The binder, an antibody Fv, covers a patch of a Pseudomonas SRPBCC family protein made of several loops, the strand residues beside them and one face of a helix. Hydrophobic side chains and prolines lie there among acidic residues.

Target: MTNAYASIKIDVDADQIWQLMGGFGSLPDWLPFVVESQLSEGGRVRHLKDIEGNVIIERLLSFNEAEKSYRYTIIEGPAPIKDYDSTLRVLTDVSGKSAKVEWFCTFTATHISQAEAESLFTQFYQDGLTALKQAVEAR

Starting design: VH: QVKLVESGGGVVQPGRSLRLSCEASGFIVGFYMMHWVRQAPGKGLEWVAVISTFRDKKYYADSVKGRFTISRDNSKNTVFMQMDSLRAEDTAVYYCHRVNSMRLFEDNYWGQGTLVTVSS VL: DIQMTQSPSTLSASVGDRVTITCRASQSTKKFLAWYQQKAGKAPKLLIYKASSLKSGVPSRFSGSGSETDFTLTISSLQPDDVATYYCQQFSVKSLTFGQGTKVEIK

Predicted starting complex, target first:
């Protein structure tokens, strides 16, 4: 079982972050790695294309508007992993004036070491959350 | 420590074949997009071919389509390029090049190159 | 296919001069543009990624700017060690595209 976790503090209220991040089809609006997203199956599946042209198909596992959180898995993708279970969520800071965004997952690495896979996904999440902060602040 | 070492270059007559190798260490080639880029003497850089991650999708510059074949052997951690029907304009130093789109291409490595000379 | 047009092809300047090299893409690149330095007989070396992000270990006199189709590499104060050929490169779906190169020389 391999894990990755990243978080970032953004000095805006959680609703502003969720307006951009919370749509299951919104990755191209804030995540530079993803250039296209199209929804199917009533919005429960997203068909992504990354900046290298790889197809990634992901399924929504749970969605909670009140908690500003969703979970998803990968049905099809180029990474050498399986049993990917990932969460994106927004938490209001104790001050109420800022929020914390968390992105974390569990998975099984196939054909690469767990340490290598952990490092790669942790860096991907950190870079992605930095891009989210920048996109929110530009709005 | 990431390292790429090209080999297999040499002098050949037009119409002949060569096979280039790019041996990698410090990473597993199957997890990365692997490119060949060439540079003719005194000229600029020209992209030649790419092999994708685990699905082995392959793409070529128009100038080499049908003559060059990129491949990968994960057990040897090596990328190959078979070059058939070589022409004088294929004379160049050939570089193996690794990029990583998940890091938005910050991770960017080149081998030292191997010289291919096609002359009569 | 995205084509990259780089100018000038050759640039001659004095030590301490501000040097500017431009690169124009035929289509918008979404900031996936890189700048490389190549010295004679060596492989290219990454200077700038994402149009403006400085690679670790690259001197701060190098900077990149631009967006969409027009990009610039700037050397704020040219040094003798900067004599080289410079290339822009677009990362595109399934391919790479390089500019033609700019040879930088000291007068």
């Amino acid at each position: 079982m391999t894990n990755a976790y990243a978080s970032i503090k953004i000095d805006v209220d959680a609703d502003q972050i969720w307006q951009l991040m919370g749509g299951f089809g919104s990755l191209p609006d804030w995540l530079p790695f993803v250039v296209e997203s199209q929804l199917s199956e009533g919005g429960r599946v997203r068909h992504l294309k990354d900046i290298e042209g790889n197809v990634i198909i992901e399924r929504l596992l749970s969605f909670n508007e009140a908690e500003k959180s969703y979970r998803y898995t990968i049905i099809e993708g180029p990474a050498p992993i399986k049993d990917y279970d990932s969460t994106l969520r927004v938490l209001t800071d104790v001050s109420g004036k800022s929020a914390k965004v968390e992105w974390f997952c569990t998975f099984t690495a196939t054909h690469i070491s767990q340490a290598e896979a952990e490092s790669l996904f942790t860096q991907f999440y950190q870079d992605g959350l930095t891009a989210l902060k920048q996109a929110v602040e530009a709005r | 420590q990431v390292k790429l070492v090209e080999s297999g270059g040499g002098v050949v007559q037009p119409g002949r074949s060569l096979r280039l190798s790019c041996e990698a260490s410090g990473f597993i080639v199957g997890f990365y997009m692997m490119h060949w880029v060439r540079q003719a003497p005194g000229k600029g850089l020209e992209w030649v071919a790419v092999i994708s991650t685990f699905r082995d999708k392959k793409y070529y510059a128009d100038s080499v389509k049908g003559r060059f074949t990129i491949s990968r052997d994960n057990s040897k951690n090596t990328v190959f390029m078979q070059m058939d029907s070589l022409r004088a304009e294929d004379t160049a130093v050939y570089y193996c090049h690794r990029v990583n789109s998940m890091r938005l291409f910050e991770d960017n490595y080149w081998g030292q190159g191997t010289l291919v000379t096609v002359s009569s | 296919d995205i084509q990259m047009t780089q100018s000038p092809s050759t640039l001659s300047a004095s030590v301490g001069d501000r040097v500017t090299i431009t690169c124009r893409a035929s289509q918008s690149t979404k900031k996936f543009l890189a700048w490389y330095q190549q010295k004679a007989g060596k492989a290219p070396k990454l200077l700038i990624y994402k149009a403006s992000s400085l690679k670790s270990g690259v001197p701060s006199r190098f900077s990149g700017s631009g967006s969409e189709t027009d990009f610039t590499l700037t050397i704020s104060s040219l040094q003798p060690d900067d004599v080289a050929t410079y290339y822009c490169q677009q990362f595109s779906v399934k391919s790479l595209t390089f500019g033609q190169g700019t040879k930088v020389e000291i007068k």

Structures and outcomes alike are computed, with each mutation's effect inferred from a predicted complex rather than measured. Numbering runs sequentially along each chain, and binder residues are marked heavy or light. Each mutant is made from and compared with the reference, the best design so far.

## Mutant 1

Q: What does heavy M102->R do in CDR-H3?

A: It brings a large predicted loss. The methionine rests against target F33, L120 and F124, whereas with arginine the complex cannot be modelled reliably. This hydrophobic cluster probably offers nothing to repay the burial of a charge.

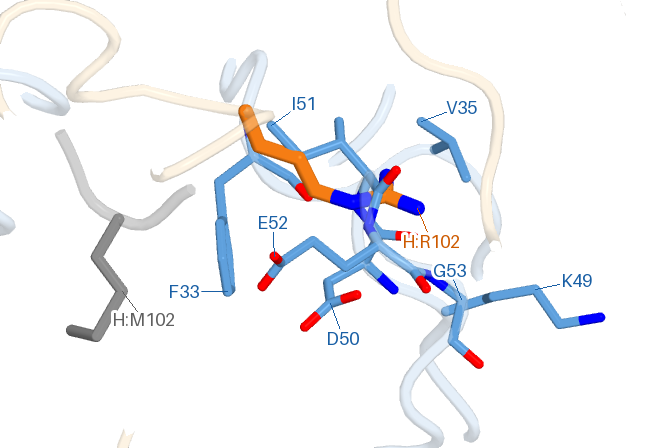
Heavy M102->R on the reference pose near target F33, I51 and E52, with the old side chain gray, the new one orange and target residues blue. In every panel, a dashed line is a polar contact in that particular model; the text goes by what most predictions agree on, which may be fewer bonds.

## Mutant 2

Q: How does heavy S101->L, also in CDR-H3, fare?

A: Predicted binding is weaker. Serine touches target I51 and hydrogen-bonds to E52, while leucine keeps only I51. The pose shifts: heavy F54 gains target L120 and heavy M102 gains D127, but other contacts go, including heavy F105 with target I51. A small hydrogen-bond donor seems to suit this spot better than hydrophobic bulk.

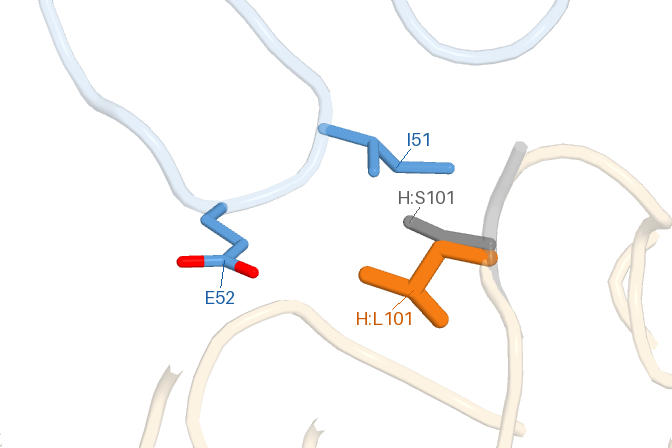
Heavy S101->L beside target I51 and E52, with the old binder laid onto the new pose.

## Mutant 3

Q: What follows from light F32->V in CDR-L1?

A: The mutant comes out behind in the prediction. Phenylalanine lies against target P32 and I51, and valine leaves the binder's placement uncertain. Valine is also hydrophobic, but may be too short to cover that surface.

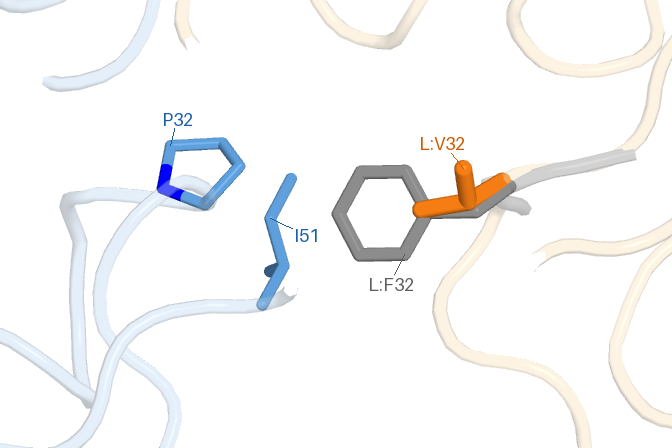
Light F32->V on the reference pose, with target P32 and I51.

## Mutant 4

Q: What is the effect of heavy R55->G in CDR-H2?

A: It is predicted to be tolerated, with essentially no change. Arginine only grazes target E76 and G77, and glycine makes no lasting contact. Light V93 also loses target G53. The arginine apparently contributes little here, but its removal offers no advantage, so the starting design remains the reference.

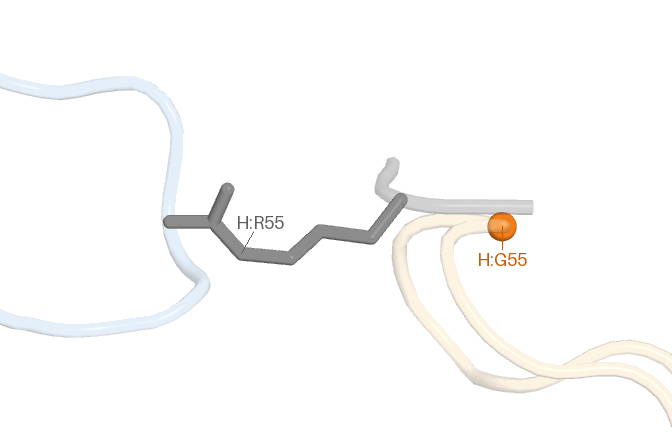
Heavy R55->G, with the old binder laid onto the new pose and no target residue close enough to draw.

## Mutant 5

Q: How does heavy Y32->F in CDR-H1 compare?

A: It gives a predicted gain and becomes the reference. Tyrosine only brushes target E116, and phenylalanine, which lacks the hydroxyl, has no persistent contact with the target. The contacts do not explain the improvement.

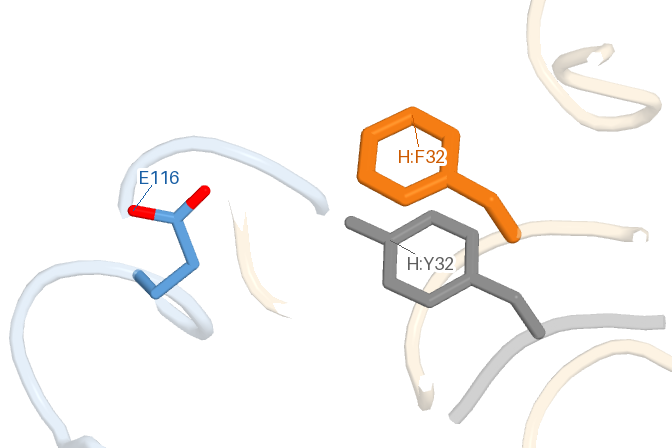
Heavy Y32->F near target E116.

## Mutant 6

Q: What happens with heavy S52->K in CDR-H2?

A: The mutation is predicted to strengthen binding and is carried forward. Serine scarcely reaches target E52, while the longer lysine lies against it. A positive charge beside this glutamate plausibly helps too, although no salt bridge is modelled.

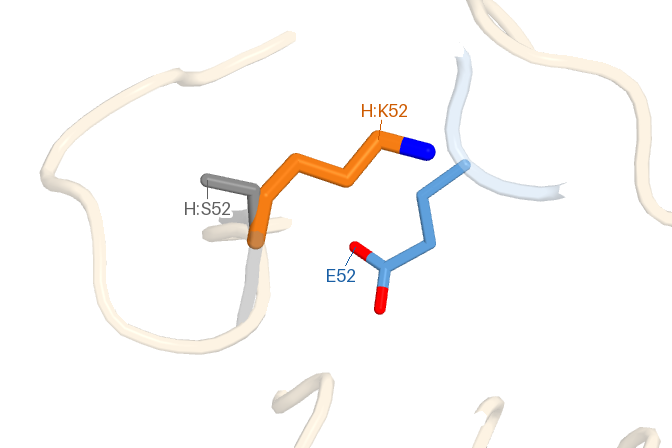
Heavy S52->K beside target E52.

## Mutant 7

Q: What does heavy F27->W/I28->L do in CDR-H1?

A: The pair falls far behind in the prediction. Heavy F27 has a marginal contact with target E116, which tryptophan loses. Heavy I28 now sits against target S113 and E116, and leucine keeps only E116. Heavy R103 fits more closely against target D127, without rescuing the mutant. The larger ring or the altered branching may disturb the loop, but their effects cannot be separated.

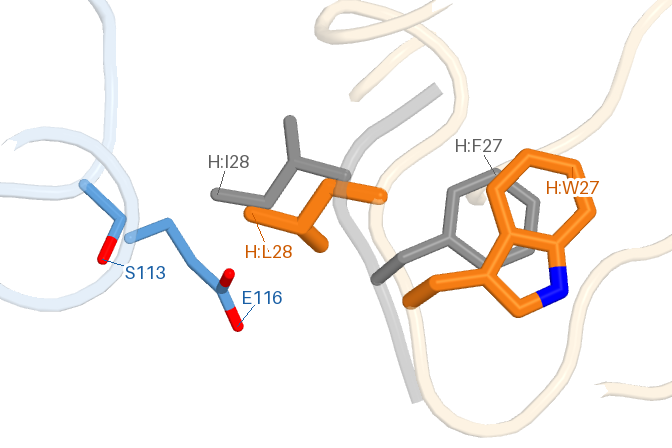
Heavy F27->W/I28->L with target S113 and E116.

## Mutant 8

Q: How does heavy R103->Q/light V93->F, spanning CDR-H3 and CDR-L3, fare?

A: It is predicted to be severely damaging. In the reference, heavy R103 touches target Q123 and forms a salt bridge with D127, while light V93 nestles against target E52 and G53. The mutant has no dependable modelled arrangement. Neutral glutamine cannot make the salt bridge, and phenylalanine may crowd the target, so either could be responsible.

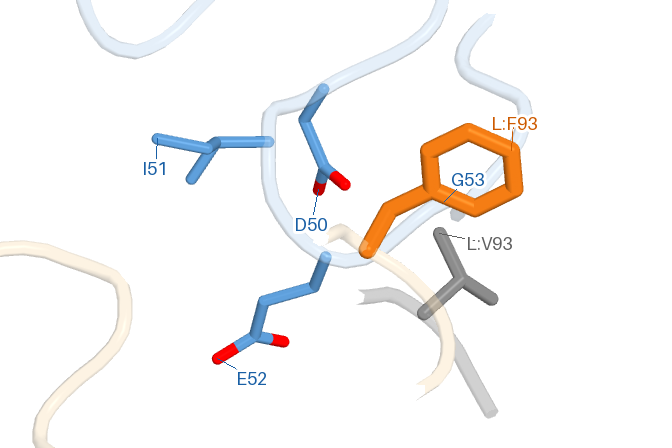
Light V93->F beside target D50, I51, E52 and G53.

## Mutant 9

Q: What about light V93->P by itself?

A: Predicted binding is much weaker. Proline retains valine's contacts with target E52 and G53, and heavy R103 again draws closer to target D127, so the contacts do not account for the loss. Proline restricts the backbone and removes its amide hydrogen, which may sit poorly in CDR-L3.

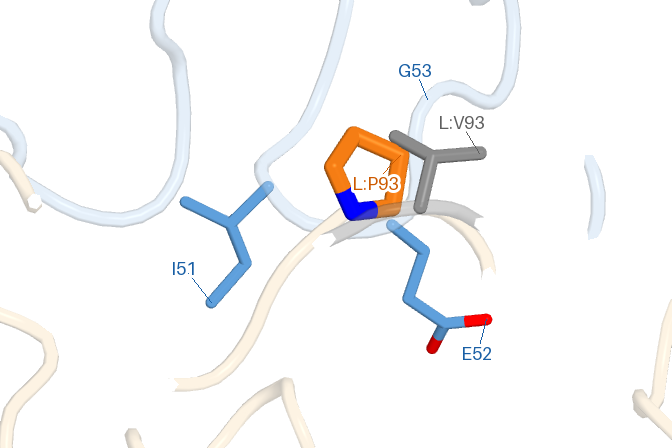
Light V93->P with target I51, E52 and G53.

## Mutant 10

Q: What does light F32->Y do in CDR-L1?

A: It is predicted to weaken binding. Phenylalanine rests on target I51 in the current reference, whereas tyrosine merely skims target P32. Heavy F31 also loses target L120. Taken with the valine result, this suggests that the site prefers a ring that is both large and nonpolar.

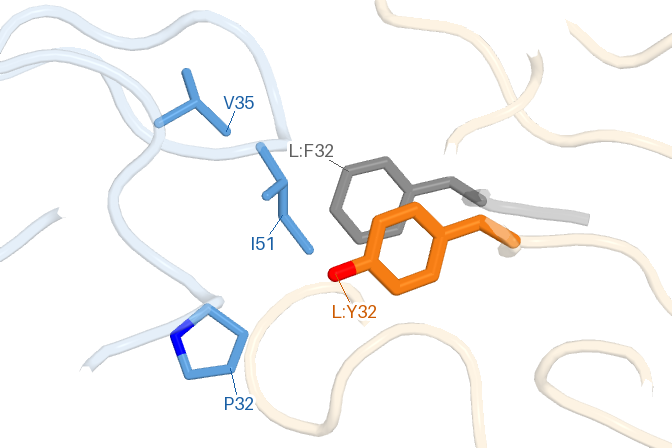
Light F32->Y near target P32, V35 and I51.

## Mutant 11

Q: What results from heavy I28->T/R103->K, in CDR-H1 and CDR-H3?

A: The pair comes out ahead in the prediction and becomes the reference. Where isoleucine leans on target S113 and E116, threonine hydrogen-bonds to E116, with both side-chain and backbone bonding. Lysine keeps the salt bridge to target D127 but gives up Q123, and heavy S101 loses target I51. The new hydrogen bonding is an attractive explanation, but neither mutation is tested alone, so the credit belongs to the pair.

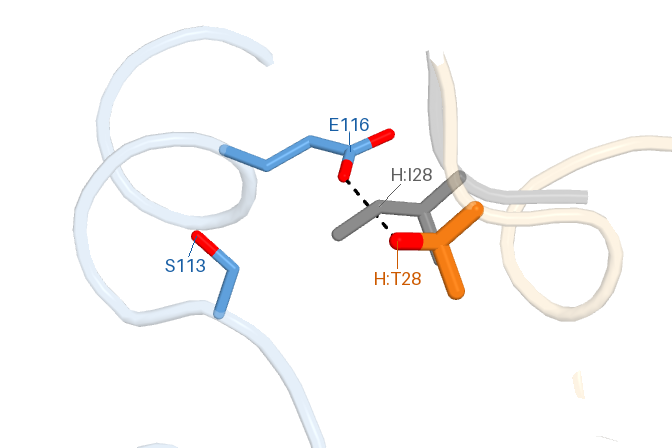
Heavy I28->T with target S113 and E116.

## Mutant 12

Q: How does heavy T53->I/L104->F, in CDR-H2 and CDR-H3, compare?

A: The predicted loss is large. Heavy T53 makes side-chain and backbone hydrogen bonds with target E52, and heavy L104 fits against target P32 and F33. The mutant cannot be placed with confidence. Isoleucine removes a hydroxyl beside an acid, and phenylalanine may overfill the leucine's space; either or both could matter.

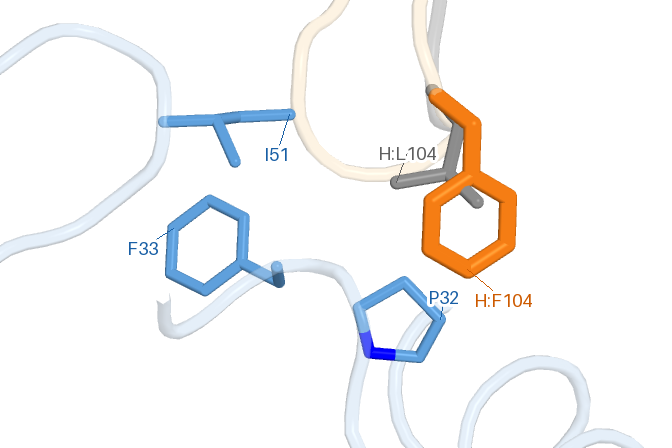
Heavy L104->F with target P32, F33 and I51.

## Mutant 13

Q: What is the effect of heavy T53->S/light V93->P?

A: Predicted binding is far weaker. Serine keeps a hydrogen bond to target E52 but loses the backbone one, while proline still meets target E52 and G53. Heavy K52 gains a hydrogen bond to the backbone of target E52, heavy S101 regains target I51, and heavy F31 loses target A117. The proline alone causes a large predicted loss in an earlier reference, so it may suffice here, leaving the serine's effect unknown.

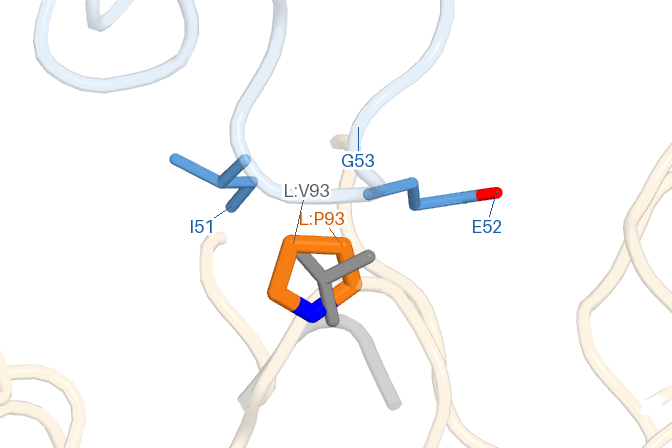
Light V93->P beside target I51, E52 and G53.

## Mutant 14

Q: What happens with heavy T28->Y/F31->R in CDR-H1?

A: It is predicted to be highly damaging. Heavy T28 hydrogen-bonds to target E116, and heavy F31 spreads across target I112, E116, A117 and L120. No trustworthy pose emerges for the mutant. Tyrosine may be too long to reproduce threonine's bonding, and arginine brings charge to a largely hydrophobic patch, though neither is isolated.

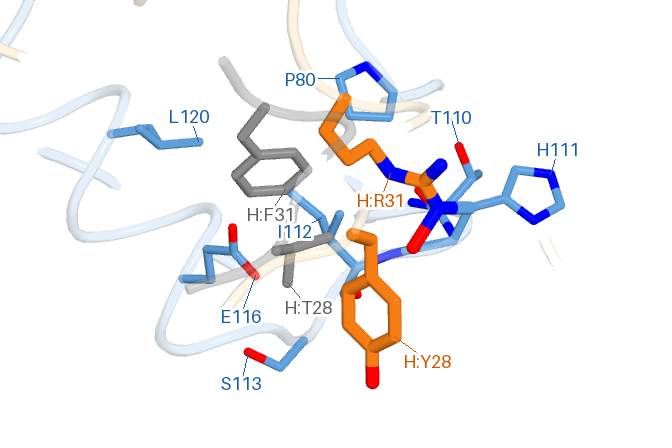
Heavy T28->Y/F31->R among target residues including P80, I112, E116 and L120.

## Mutant 15

Q: What does heavy F31->M/L104->G do across CDR-H1 and CDR-H3?

A: This mutant comes out far behind in the prediction, and its position on the target is unresolved. Methionine replaces the flat ring covering target I112, E116, A117 and L120 with a flexible chain. Glycine removes the side chain that meets target P32 and F33. Poorer hydrophobic coverage is a likely cause, but the share of each site is unknown.

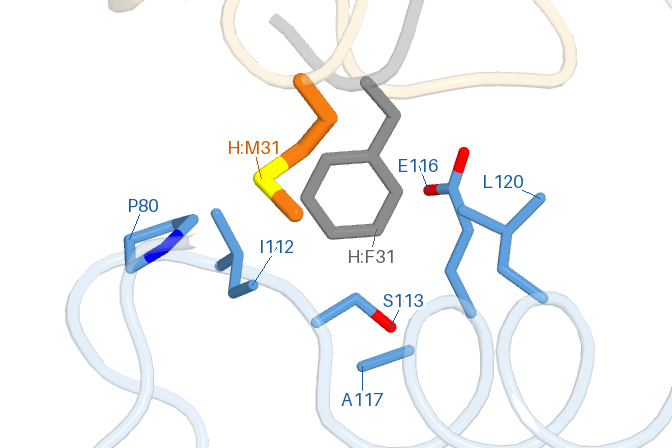
Heavy F31->M on the reference pose, near target I112, E116, A117 and L120.

## Mutant 16

Q: How does heavy F27->Y in CDR-H1 fare?

A: It produces a large predicted loss. Both rings only graze target E116, yet the pose shifts. Heavy F31 leaves target E116 and A117 and picks up A79, and heavy F54 reaches target E76. Heavy T53 loses its backbone hydrogen bond with target E52, while heavy K52 gains one to that residue's backbone. Together with the tryptophan-containing mutant, this suggests that heavy F27 supports the loop's shape and tolerates enlargement poorly.

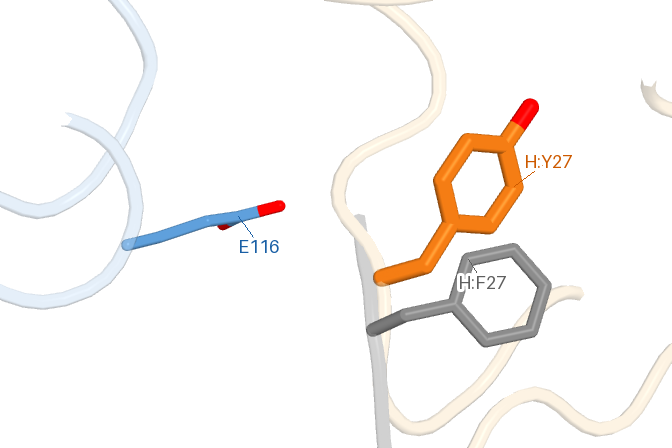
Heavy F27->Y near target E116.

## Mutant 17

Q: What follows from heavy F54->Y in CDR-H2?

A: It is predicted to weaken binding greatly. Phenylalanine lies along target P78, A79 and P80, while the tyrosine mutant yields no reliable complex. Aromatic rings stack well on prolines, but an added hydroxyl may lack room or a partner on this nonpolar loop.

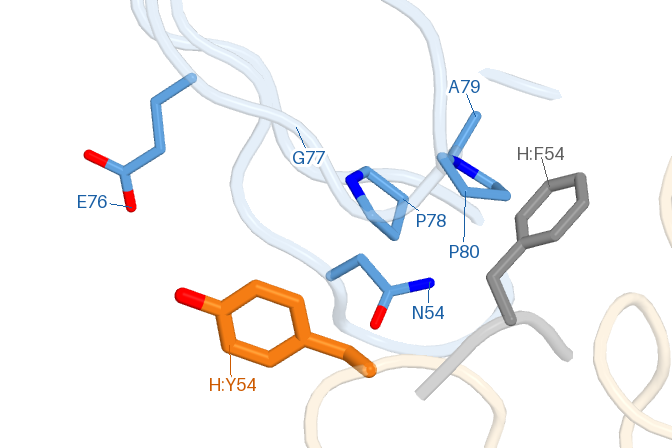
Heavy F54->Y on the reference pose, near target E76, G77, P78, A79 and P80.

## What the target wants

The best design overall is mutant 11, which carries heavy I28->T/Y32->F/S52->K/R103->K. Its interface is modelled with confidence, and its predicted binding is much stronger than that of the starting design.

Final design: VH: QVKLVESGGGVVQPGRSLRLSCEASGFTVGFFMMHWVRQAPGKGLEWVAVIKTFRDKKYYADSVKGRFTISRDNSKNTVFMQMDSLRAEDTAVYYCHRVNSMKLFEDNYWGQGTLVTVSS VL: DIQMTQSPSTLSASVGDRVTITCRASQSTKKFLAWYQQKAGKAPKLLIYKASSLKSGVPSRFSGSGSETDFTLTISSLQPDDVATYYCQQFSVKSLTFGQGTKVEIK

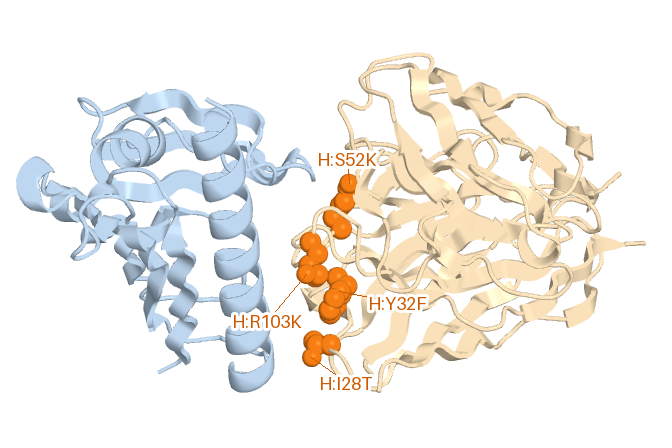
The whole final complex, with the target pale blue, the binder pale orange and side chains that differ from the start as orange spheres.

The predictions favor nonpolar side chains on the target's hydrophobic patches: phenylalanine at heavy 54 on target P78 to P80, methionine at heavy 102 on target F33 and F124, and phenylalanine at light 32 on target I51. Heavy F31 on target I112, A117 and L120 and heavy L104 on target P32 and F33 also appear worth keeping, though they are changed only in pairs.

At the target's acids, the predictions favor hydrogen-bond donors and positive charges. Target E52 is met by heavy K52 and the small hydroxyl residues heavy S101 and T53, with light V93 alongside. Target E116 is met by heavy T28, and target D127 by heavy K103. At the margins, phenylalanine is favored at heavy 27 and 32, while heavy 55 appears permissive.

The predictions argue against charge at heavy 102, leucine at heavy 101, valine at light 32 and proline at light 93. They also disfavor tyrosine at heavy 27, heavy 32, heavy 54 and light 32, where phenylalanine is modelled to do better each time.